Biochemist: The target is a Fic family protein from Faecalibaculum rodentium, possibly just one domain of it: KPSLQDLAALHARFETIHPFQDGNGRTGQIILFRQSLKHGMIPVTVRDSQKPAYYAGLKEYQKTGQVNGLPDVFRRAQGLFLVDSYDFAVPYNYSQDK

The starting design is a 67-residue minibinder: PTDELVREANALTREFVDNGFKFSPESLERAKSVYRKLLRVPMSDDVMKARGLLVGALKLYAMEQAQ

Computed backbone of the complex, before any changes:
């Protein structure tokens, strides 16, 4: 079973192989989202507030080949995803059949 | 009850993934219905995971439809 460590390593490798792009990463984010679901993991979507830690994790990988900080960024992103998704499909006061 | 909802939610998510990250119209409405029901059941590790995965599928589908 893949871990967040495995997912982070795969993602960091993908981002390193593709040349640096200004403020983008949309393709990498969609792939990360899809890979999360494919492996039965809560989606990882990196927030703007996490970008400093996220880029530090990518830089760590580029310098050392290791992902030590990035898995924690991903775990936090999963938690934020659950909080933000709570009302996605059903408004809090939506009428219900009783 | 709850165990059946969890199983159904997980099956709908798997179907979404296996069909190339797509819902049929029927599966989409069922996924929304099951998600709403999961919001009303007691929280457990199984409920939290099934709910998070199903809403993930619903959100990814919505993002791709908005393109």
């Amino acid at each position: 079973k893949p871990s967040l460590q495995d997912l982070a390593a795969l993602h960091a490798r993908f981002e390193t192989i593709h040349p640096f792009q200004d403020g983008n990463g949309r393709t990498g984010q969609i792939i990360l989202f899809r890979q999360s679901l494919k492996h039965g993991m809560i989606p990882v979507t990196v927030r703007d507030s996490q970008k400093p830690a996220y880029y530090a994790g990518l830089k760590e990988y580029q310098k050392t080949g290791q992902v030590n900080g990035l898995p924690d960024v991903f775990r936090r992103a999963q938690g934020l995803f659950l909080v933000d998704s709570y009302d996605f499909a059903v408004p809090y006061n939506y009428s219900q059949d009783k | 009850p709850t165990d059946e909802l969890v199983r159904e939610a997980n099956a709908l998510t798997r179907e979404f993934v296996d069909n190339g990250f797509k819902f049929s119209p029927e599966s989409l409405e069922r996924a929304k219905s099951v998600y709403r029901k999961l919001l009303r059941v007691p929280m457990s590790d199984d409920v939290m995971k099934a709910r998070g995965l199903l809403v993930g599928a619903l959100k990814l589908y919505a993002m791709e439809q908005a393109q």

Where do they meet?

Structural biologist: The target offers a largely hydrophobic site, with helical residues such as Phe33, Arg34, Leu37, Phe81 and Leu82, and loops spanning Gly40 to Pro43 and Phe88 to Ser95. The binder lays its third helix across it, with support from the other two helices and a loop. Every structure and binding change here comes from computation, with nothing measured at the bench.

Biochemist: Does the first candidate, F21L+K59R+E64F, tend to improve or spoil binding?

Structural biologist: It is predicted to spoil it badly. In the starting design, the binder's loop residue Phe21 rests on target Arg34, while on helix 3 Glu64 forms a salt bridge with that arginine and Lys59 lies against target Phe81 and Phe88. The candidate has no reliable placement, so I can't single out one swap.

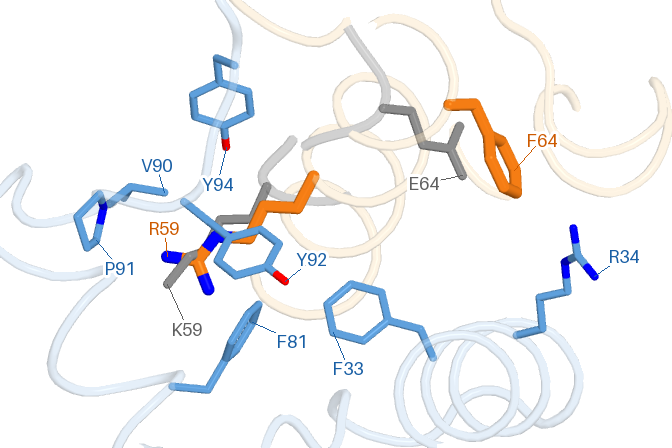
K59R and E64F near target Phe33, Arg34 and Phe81, with old side chains gray, new ones orange and target residues blue. The close-ups each come from a single predicted structure, whose polar contacts are dashed; the discussion ignores those that don't recur across predictions.

Biochemist: Does G52T enhance binding?

Structural biologist: No, it reduces predicted binding. Gly52, on helix 3, only grazes target Ile42, Pro43, Phe81 and Leu82. Threonine packs against Ile42, Phe81 and Leu82, but the binder's Leu53 loses its hold on Ile42. Filling one space may cost a neighbor its fit in this setting.

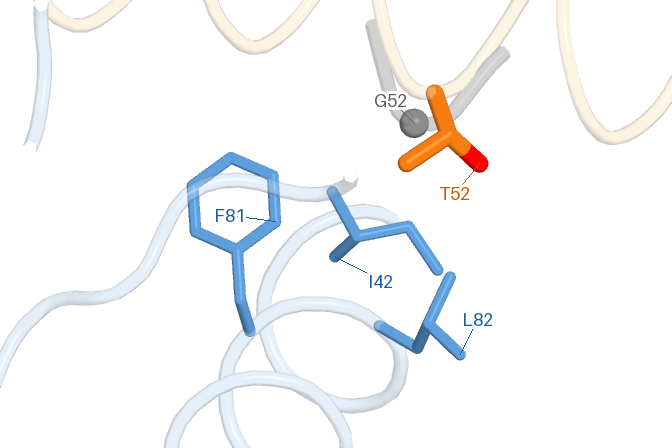
G52T beside target Ile42, Phe81 and Leu82.

Biochemist: How does binding shift, if at all, with R40Y+G56H+A57I?

Structural biologist: It shifts far downward in the prediction, with no dependable pose. The binder's Arg40, on helix 2, has no lasting target contact. On helix 3, Gly56 skims target Phe33, Leu37, Pro43 and Phe81, and Ala57 brushes Leu37. Bulk there could crowd the interface, though the swaps aren't separated.

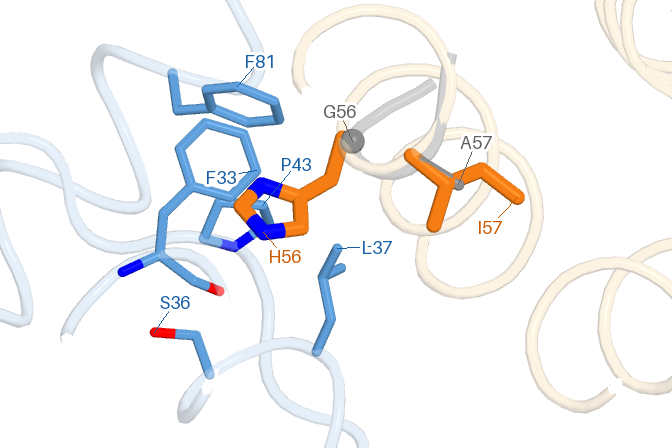
G56H and A57I overlaid on the earlier design's pose, near target Phe33, Leu37, Pro43 and Phe81.

Biochemist: Is L39A a help or a hindrance?

Structural biologist: Seemingly neither, as modelled. Neither leucine nor alanine at this helix 2 position holds a steady contact. Elsewhere, binder Arg14 gains a hydrogen bond to the backbone of target Lys38 and binder Tyr35 meets target Val90, without clear benefit. The starting design remains the current lead.

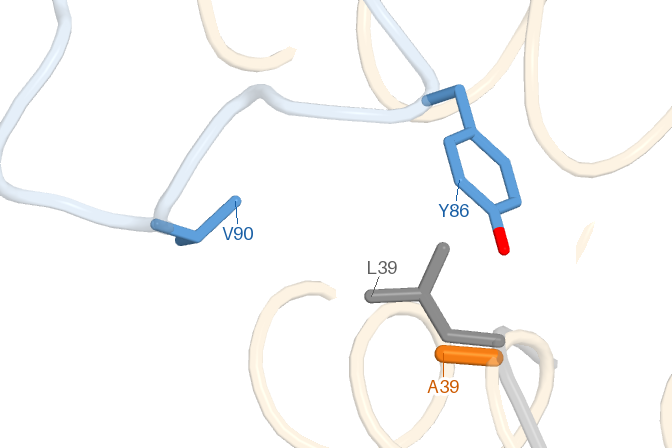
L39A with target Tyr86 and Val90.

Biochemist: Does G56Y make a stronger binder?

Structural biologist: No, a much weaker one by prediction, with no convincing complex. This time the glycine changes alone. Having no side chain probably lets helix 3 lie close to target Phe33, Leu37, Pro43 and Phe81, leaving no room for a tyrosine ring.

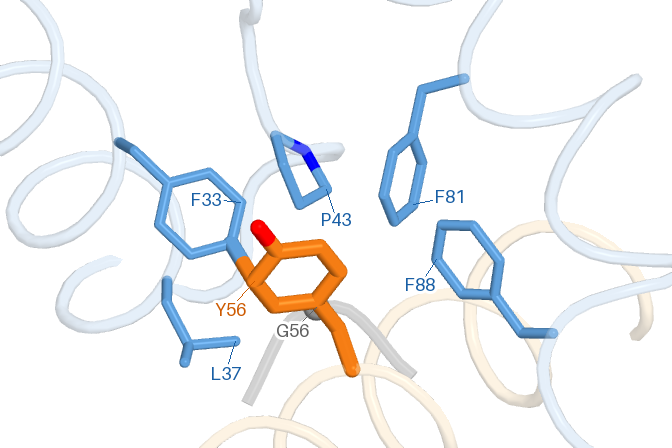
G56Y among target Phe33, Leu37, Pro43 and Phe81.

Biochemist: Which way does L58A move binding?

Structural biologist: Computed binding hardly moves. Leu58, on helix 3, has no regular partner in this design, and alanine just reaches target Tyr92. Binder Leu60 also picks up target Leu37. The leucine seems dispensable here, but removing it brings no advantage, so it stays.

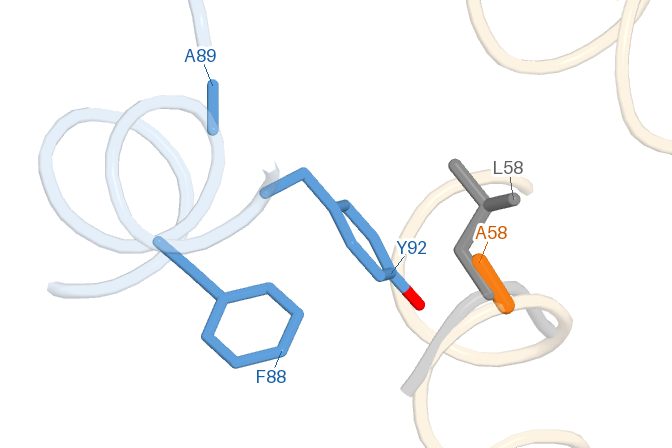
L58A near target Phe88, Ala89 and Tyr92.

Biochemist: Would L60K+A62V+E64V improve things or spoil them?

Structural biologist: It is expected to spoil them severely, and the binder finds no trustworthy position. All three are on helix 3: Leu60 packs against target Phe33, Glu64 pairs with target Arg34, and Ala62 has no consistent contact. Putting a charge on a hydrophobic patch and removing a salt bridge are both plausible costs, but I can't apportion them.

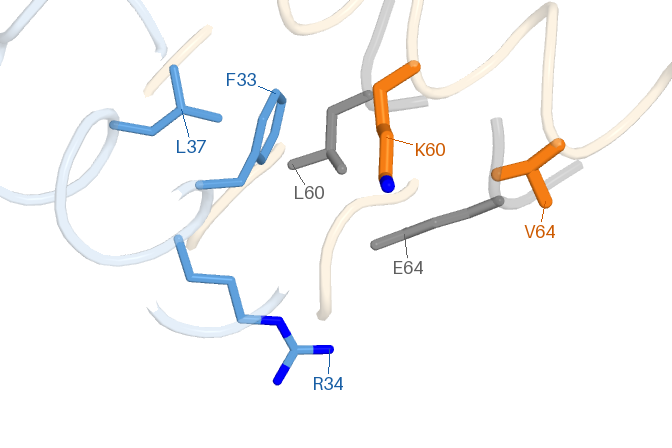
L60K and E64V facing target Phe33, Arg34 and Leu37.

Biochemist: Is binding enhanced by F21K+Y35V+L53Y?

Structural biologist: No, predicted binding falls steeply, and the placement is uncertain. Lysine would bring a positive charge to target Arg34, where Phe21 sits. Valine can't replace the hydrogen bond from Tyr35, on helix 2, to the backbone of target Ser85. Tyrosine may be too large for Leu53's seat on target Gly40, Met41 and Ile42. Any of these could matter.

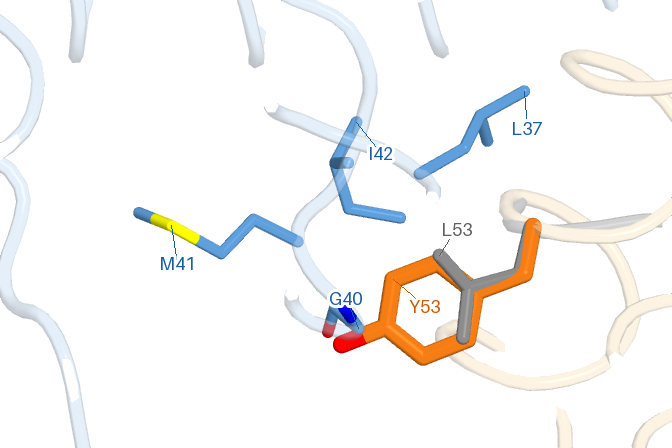
L53Y overlaid on the earlier design's pose, beside target Gly40, Met41 and Ile42.

Biochemist: What shift comes with G56M?

Structural biologist: A large downward one, the prediction says, again without a credible pose. Methionine is flexible and hydrophobic, seemingly suited to target Phe33, Leu37 and Phe81. Since it fares like tyrosine, I infer that the obstacle is space.

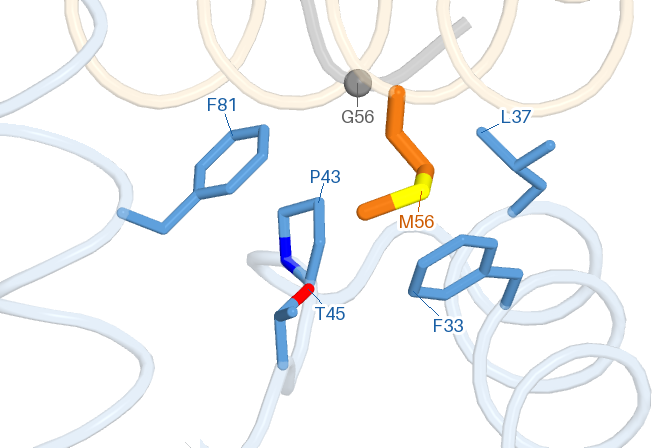
G56M among target Phe33, Leu37, Pro43 and Phe81.

Biochemist: Does L39Y+L53Y+L60M tend to help or harm?

Structural biologist: It does great harm to modelled binding, leaving no settled arrangement. Binder Leu39 has no steady contact, but Leu53 covers the target's Gly40 loop and Leu60 meets target Phe33. Both candidates containing L53Y fare poorly, which casts suspicion on it, though it never appears alone.

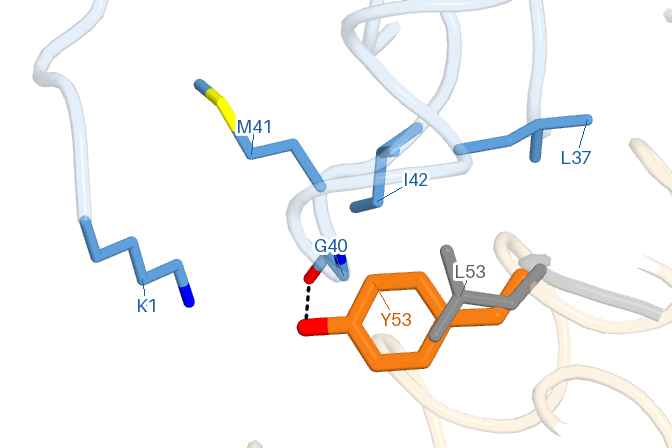
L53Y with target Leu37, Gly40, Met41 and Ile42.

Biochemist: Does F21Y strengthen binding?

Structural biologist: No, predicted binding is essentially unaltered. Tyrosine keeps the ring against target Arg34 and adds a hydrogen bond to its backbone. That bond may merely repay the cost of taking the polar groups out of water. Phe21 stays.

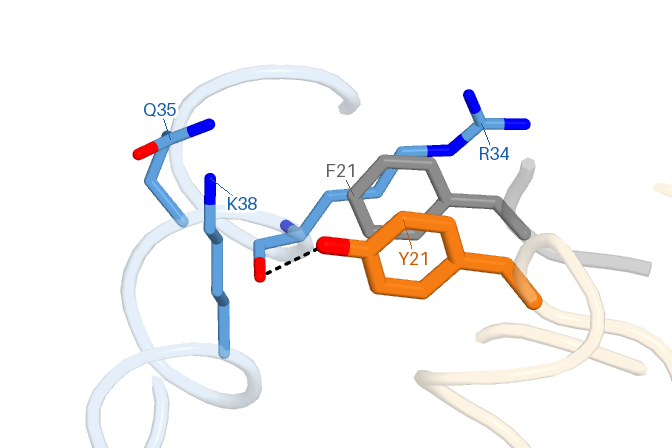
F21Y near target Arg34, Gln35 and Lys38.

Biochemist: And how does binding respond to K59F?

Structural biologist: It goes down in the prediction. Lysine's long hydrocarbon stem lies against target Phe81 and Phe88, whereas phenylalanine packs on target Phe33 instead. An aromatic neighborhood doesn't necessarily want another ring, and the slender chain seems to fit better.

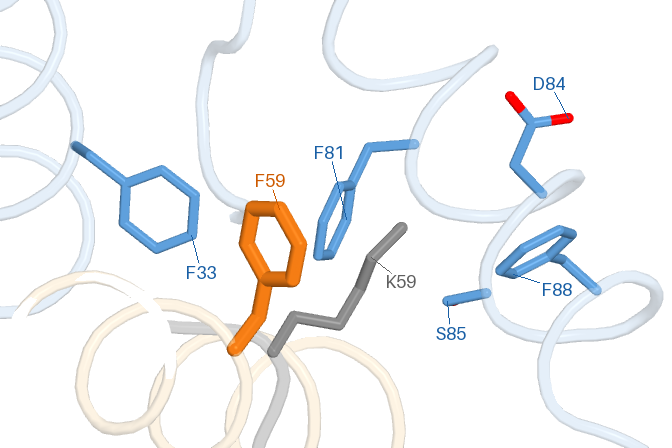
K59F among target Phe33, Phe81 and Phe88.

Biochemist: Is L39Q likely to improve or spoil binding?

Structural biologist: It is predicted to improve it, and this becomes the current lead. Where leucine has no stable contact, glutamine hydrogen-bonds to the backbone of target Phe88. Binder Lys32 also gains packing on target Val90, and binder Arg51 bonds to the backbone of target Tyr86. Since alanine changes little, the benefit probably comes from the amide reaching a backbone partner.

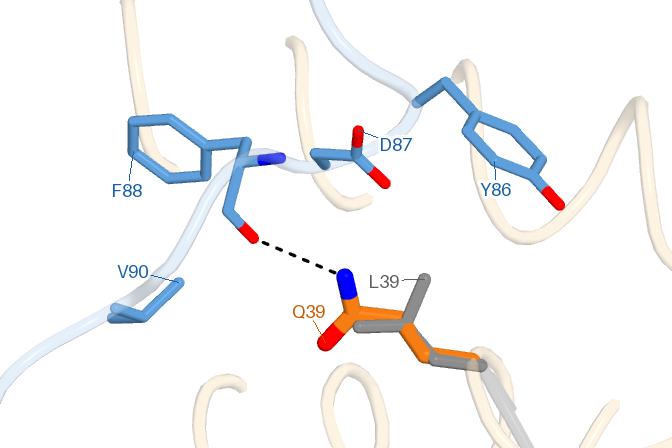
L39Q beside target Tyr86, Asp87, Phe88 and Val90.

Biochemist: Does adding R36M enhance binding?

Structural biologist: No, it lowers computed binding. Arginine and methionine at this helix 2 position both pack on target Tyr92. However, binder Gln39 loses its backbone bond to target Phe88, and binder Met63 leaves target Phe33. The arginine may help position the binder, though its own contact doesn't show how.

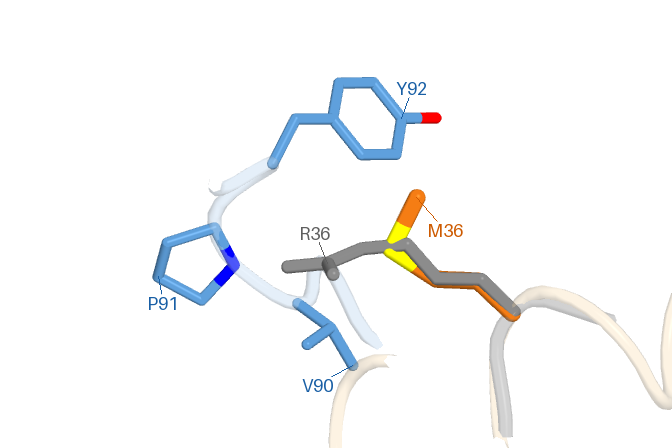
R36M near target Val90, Pro91 and Tyr92.

Biochemist: Where does K59L take binding?

Structural biologist: Sharply downward, as modelled. In the current lead, Lys59 packs on target Phe81 and Phe88 and also hydrogen-bonds to target Ser85. Leucine keeps only Phe81, and binder Arg51 trades its backbone bond to target Tyr86 for packing. Together with K59F, this suggests the position needs length, and perhaps a polar tip.

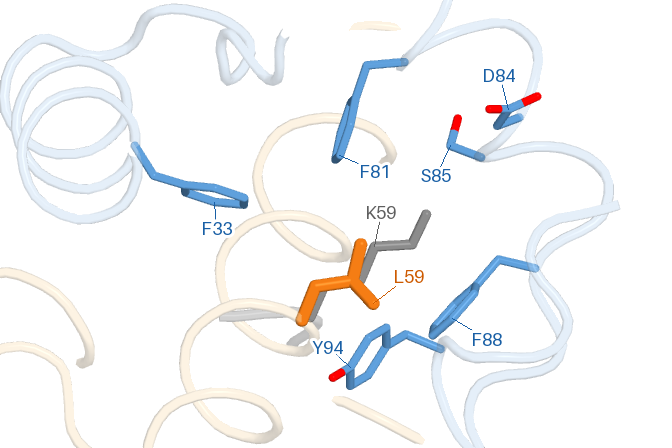
K59L with target Phe81, Ser85 and Phe88.

Biochemist: Does M48F work for or against binding?

Structural biologist: Against it, according to the prediction. Both side chains pack from helix 3 onto target Leu82, and binder Leu28 even gains contact with target Tyr94. The contacts don't explain the decline, and Met48 stays.

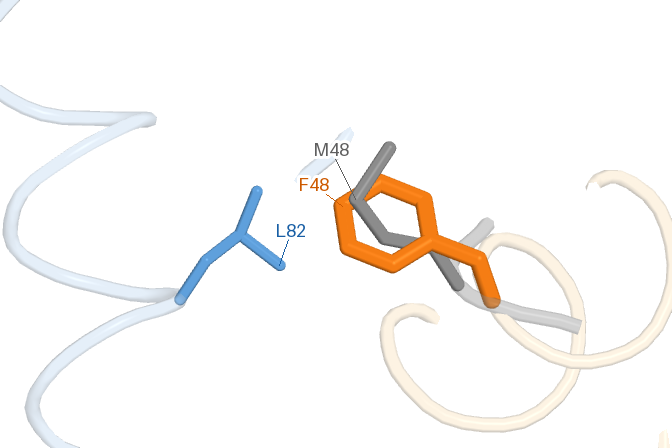
M48F beside target Leu82.

Biochemist: Does K49H+G52T+E64M enhance binding?

Structural biologist: Yes, it enhances predicted binding and becomes the current lead, keeping L39Q. On helix 3, His49 preserves lysine's hydrogen bond to the backbone of target Gly40, Thr52 packs on target Ile42, Phe81 and Leu82, and Met64 gives up the salt bridge, only brushing target Arg34.

Elsewhere, binder Leu28 packs on target Tyr94, and the backbone of binder Leu58 bonds to that tyrosine. Binder Tyr35 moves its backbone bond from target Ser85 to Phe88, while binder Met63 loses target Phe33. G52T alone is unfavorable in the starting design, so context seems to matter, and no single swap earns the credit.

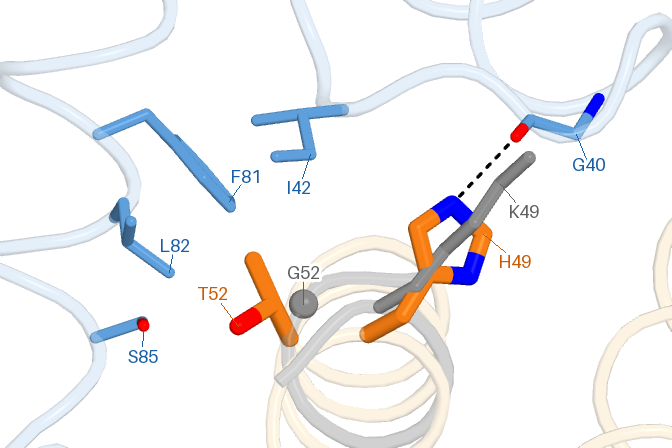
G52T and K49H near target Gly40, Ile42, Phe81 and Leu82.

Biochemist: How does binding shift with M48K+L58K+Q65K?

Structural biologist: Far downward by prediction, with no reliable complex. Along helix 3, Met48 packs on target Leu82, Leu58 now packs on target Phe88 as well as bonding to Tyr94, and Gln65 lightly touches target Tyr94 and Ser95. Lysines may suit the hydrophobic spots poorly, but their separate effects are unknown.

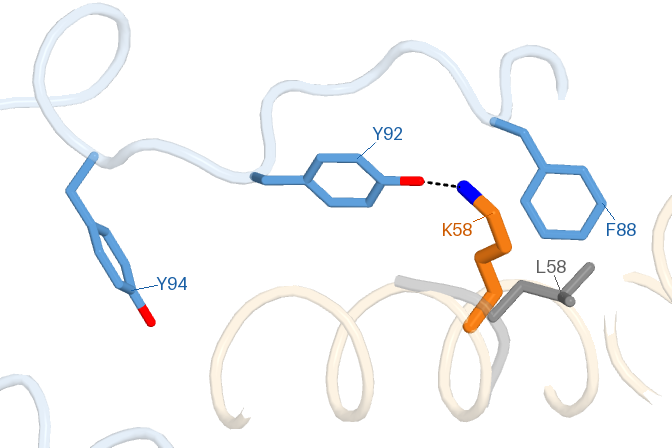
L58K near target Phe88, Tyr92 and Tyr94.

Biochemist: Which design is best overall?

Structural biologist: The one carrying L39Q+K49H+G52T+E64M, which has a confidently modelled interface and is predicted to bind far better than the start: PTDELVREANALTREFVDNGFKFSPESLERAKSVYRKLQRVPMSDDVMHARTLLVGALKLYAMMQAQ

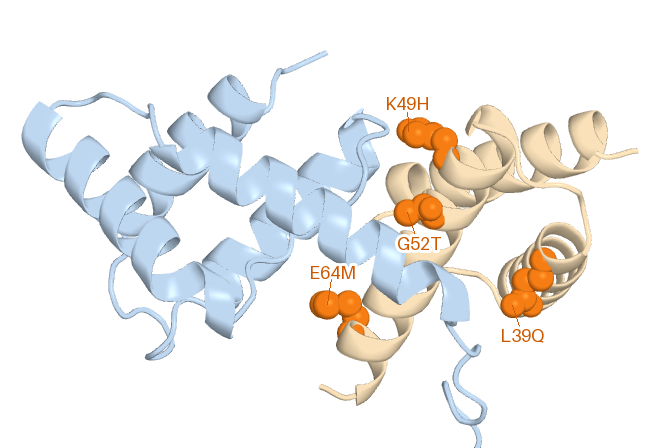
The whole final complex, with the target pale blue, the binder pale orange and side chains that differ from the start as orange spheres.

Biochemist: So what does this target want from a binder?

Structural biologist: The predictions favor a close-fitting, mostly nonpolar helix 3. That means Met48 on target Leu82, Leu53 on the Gly40 loop, Val55 and Leu58 on Phe88, and Leu60 on Phe33. Binder position 56 does best as glycine, and 59 as a long lysine lying across target Phe81 and Phe88. Thr52 is favored only in the company of the other retained swaps.

Around that core, binder Val17 covers target Leu37 and Lys38, an aromatic ring at 21 meets target Arg34, and binder Leu28, Lys32, Tyr61 and Ala62 gather around target Tyr94. Polar side chains reach the target's backbone: Arg14 to Lys38, Tyr35 to Phe88, His49 to Gly40 and Arg51 to Tyr86. Glutamine is favored at binder position 39, although its bond to Phe88 is not among the final design's contacts. The salt bridge to target Arg34 appears dispensable in that design.

The predictions argue against bulk at binder position 56, leucine or phenylalanine at 59, phenylalanine at 48 and methionine in place of Arg36. Tyrosine at 53 and lysines on the hydrophobic contacts also look risky, though that evidence comes only from combined swaps.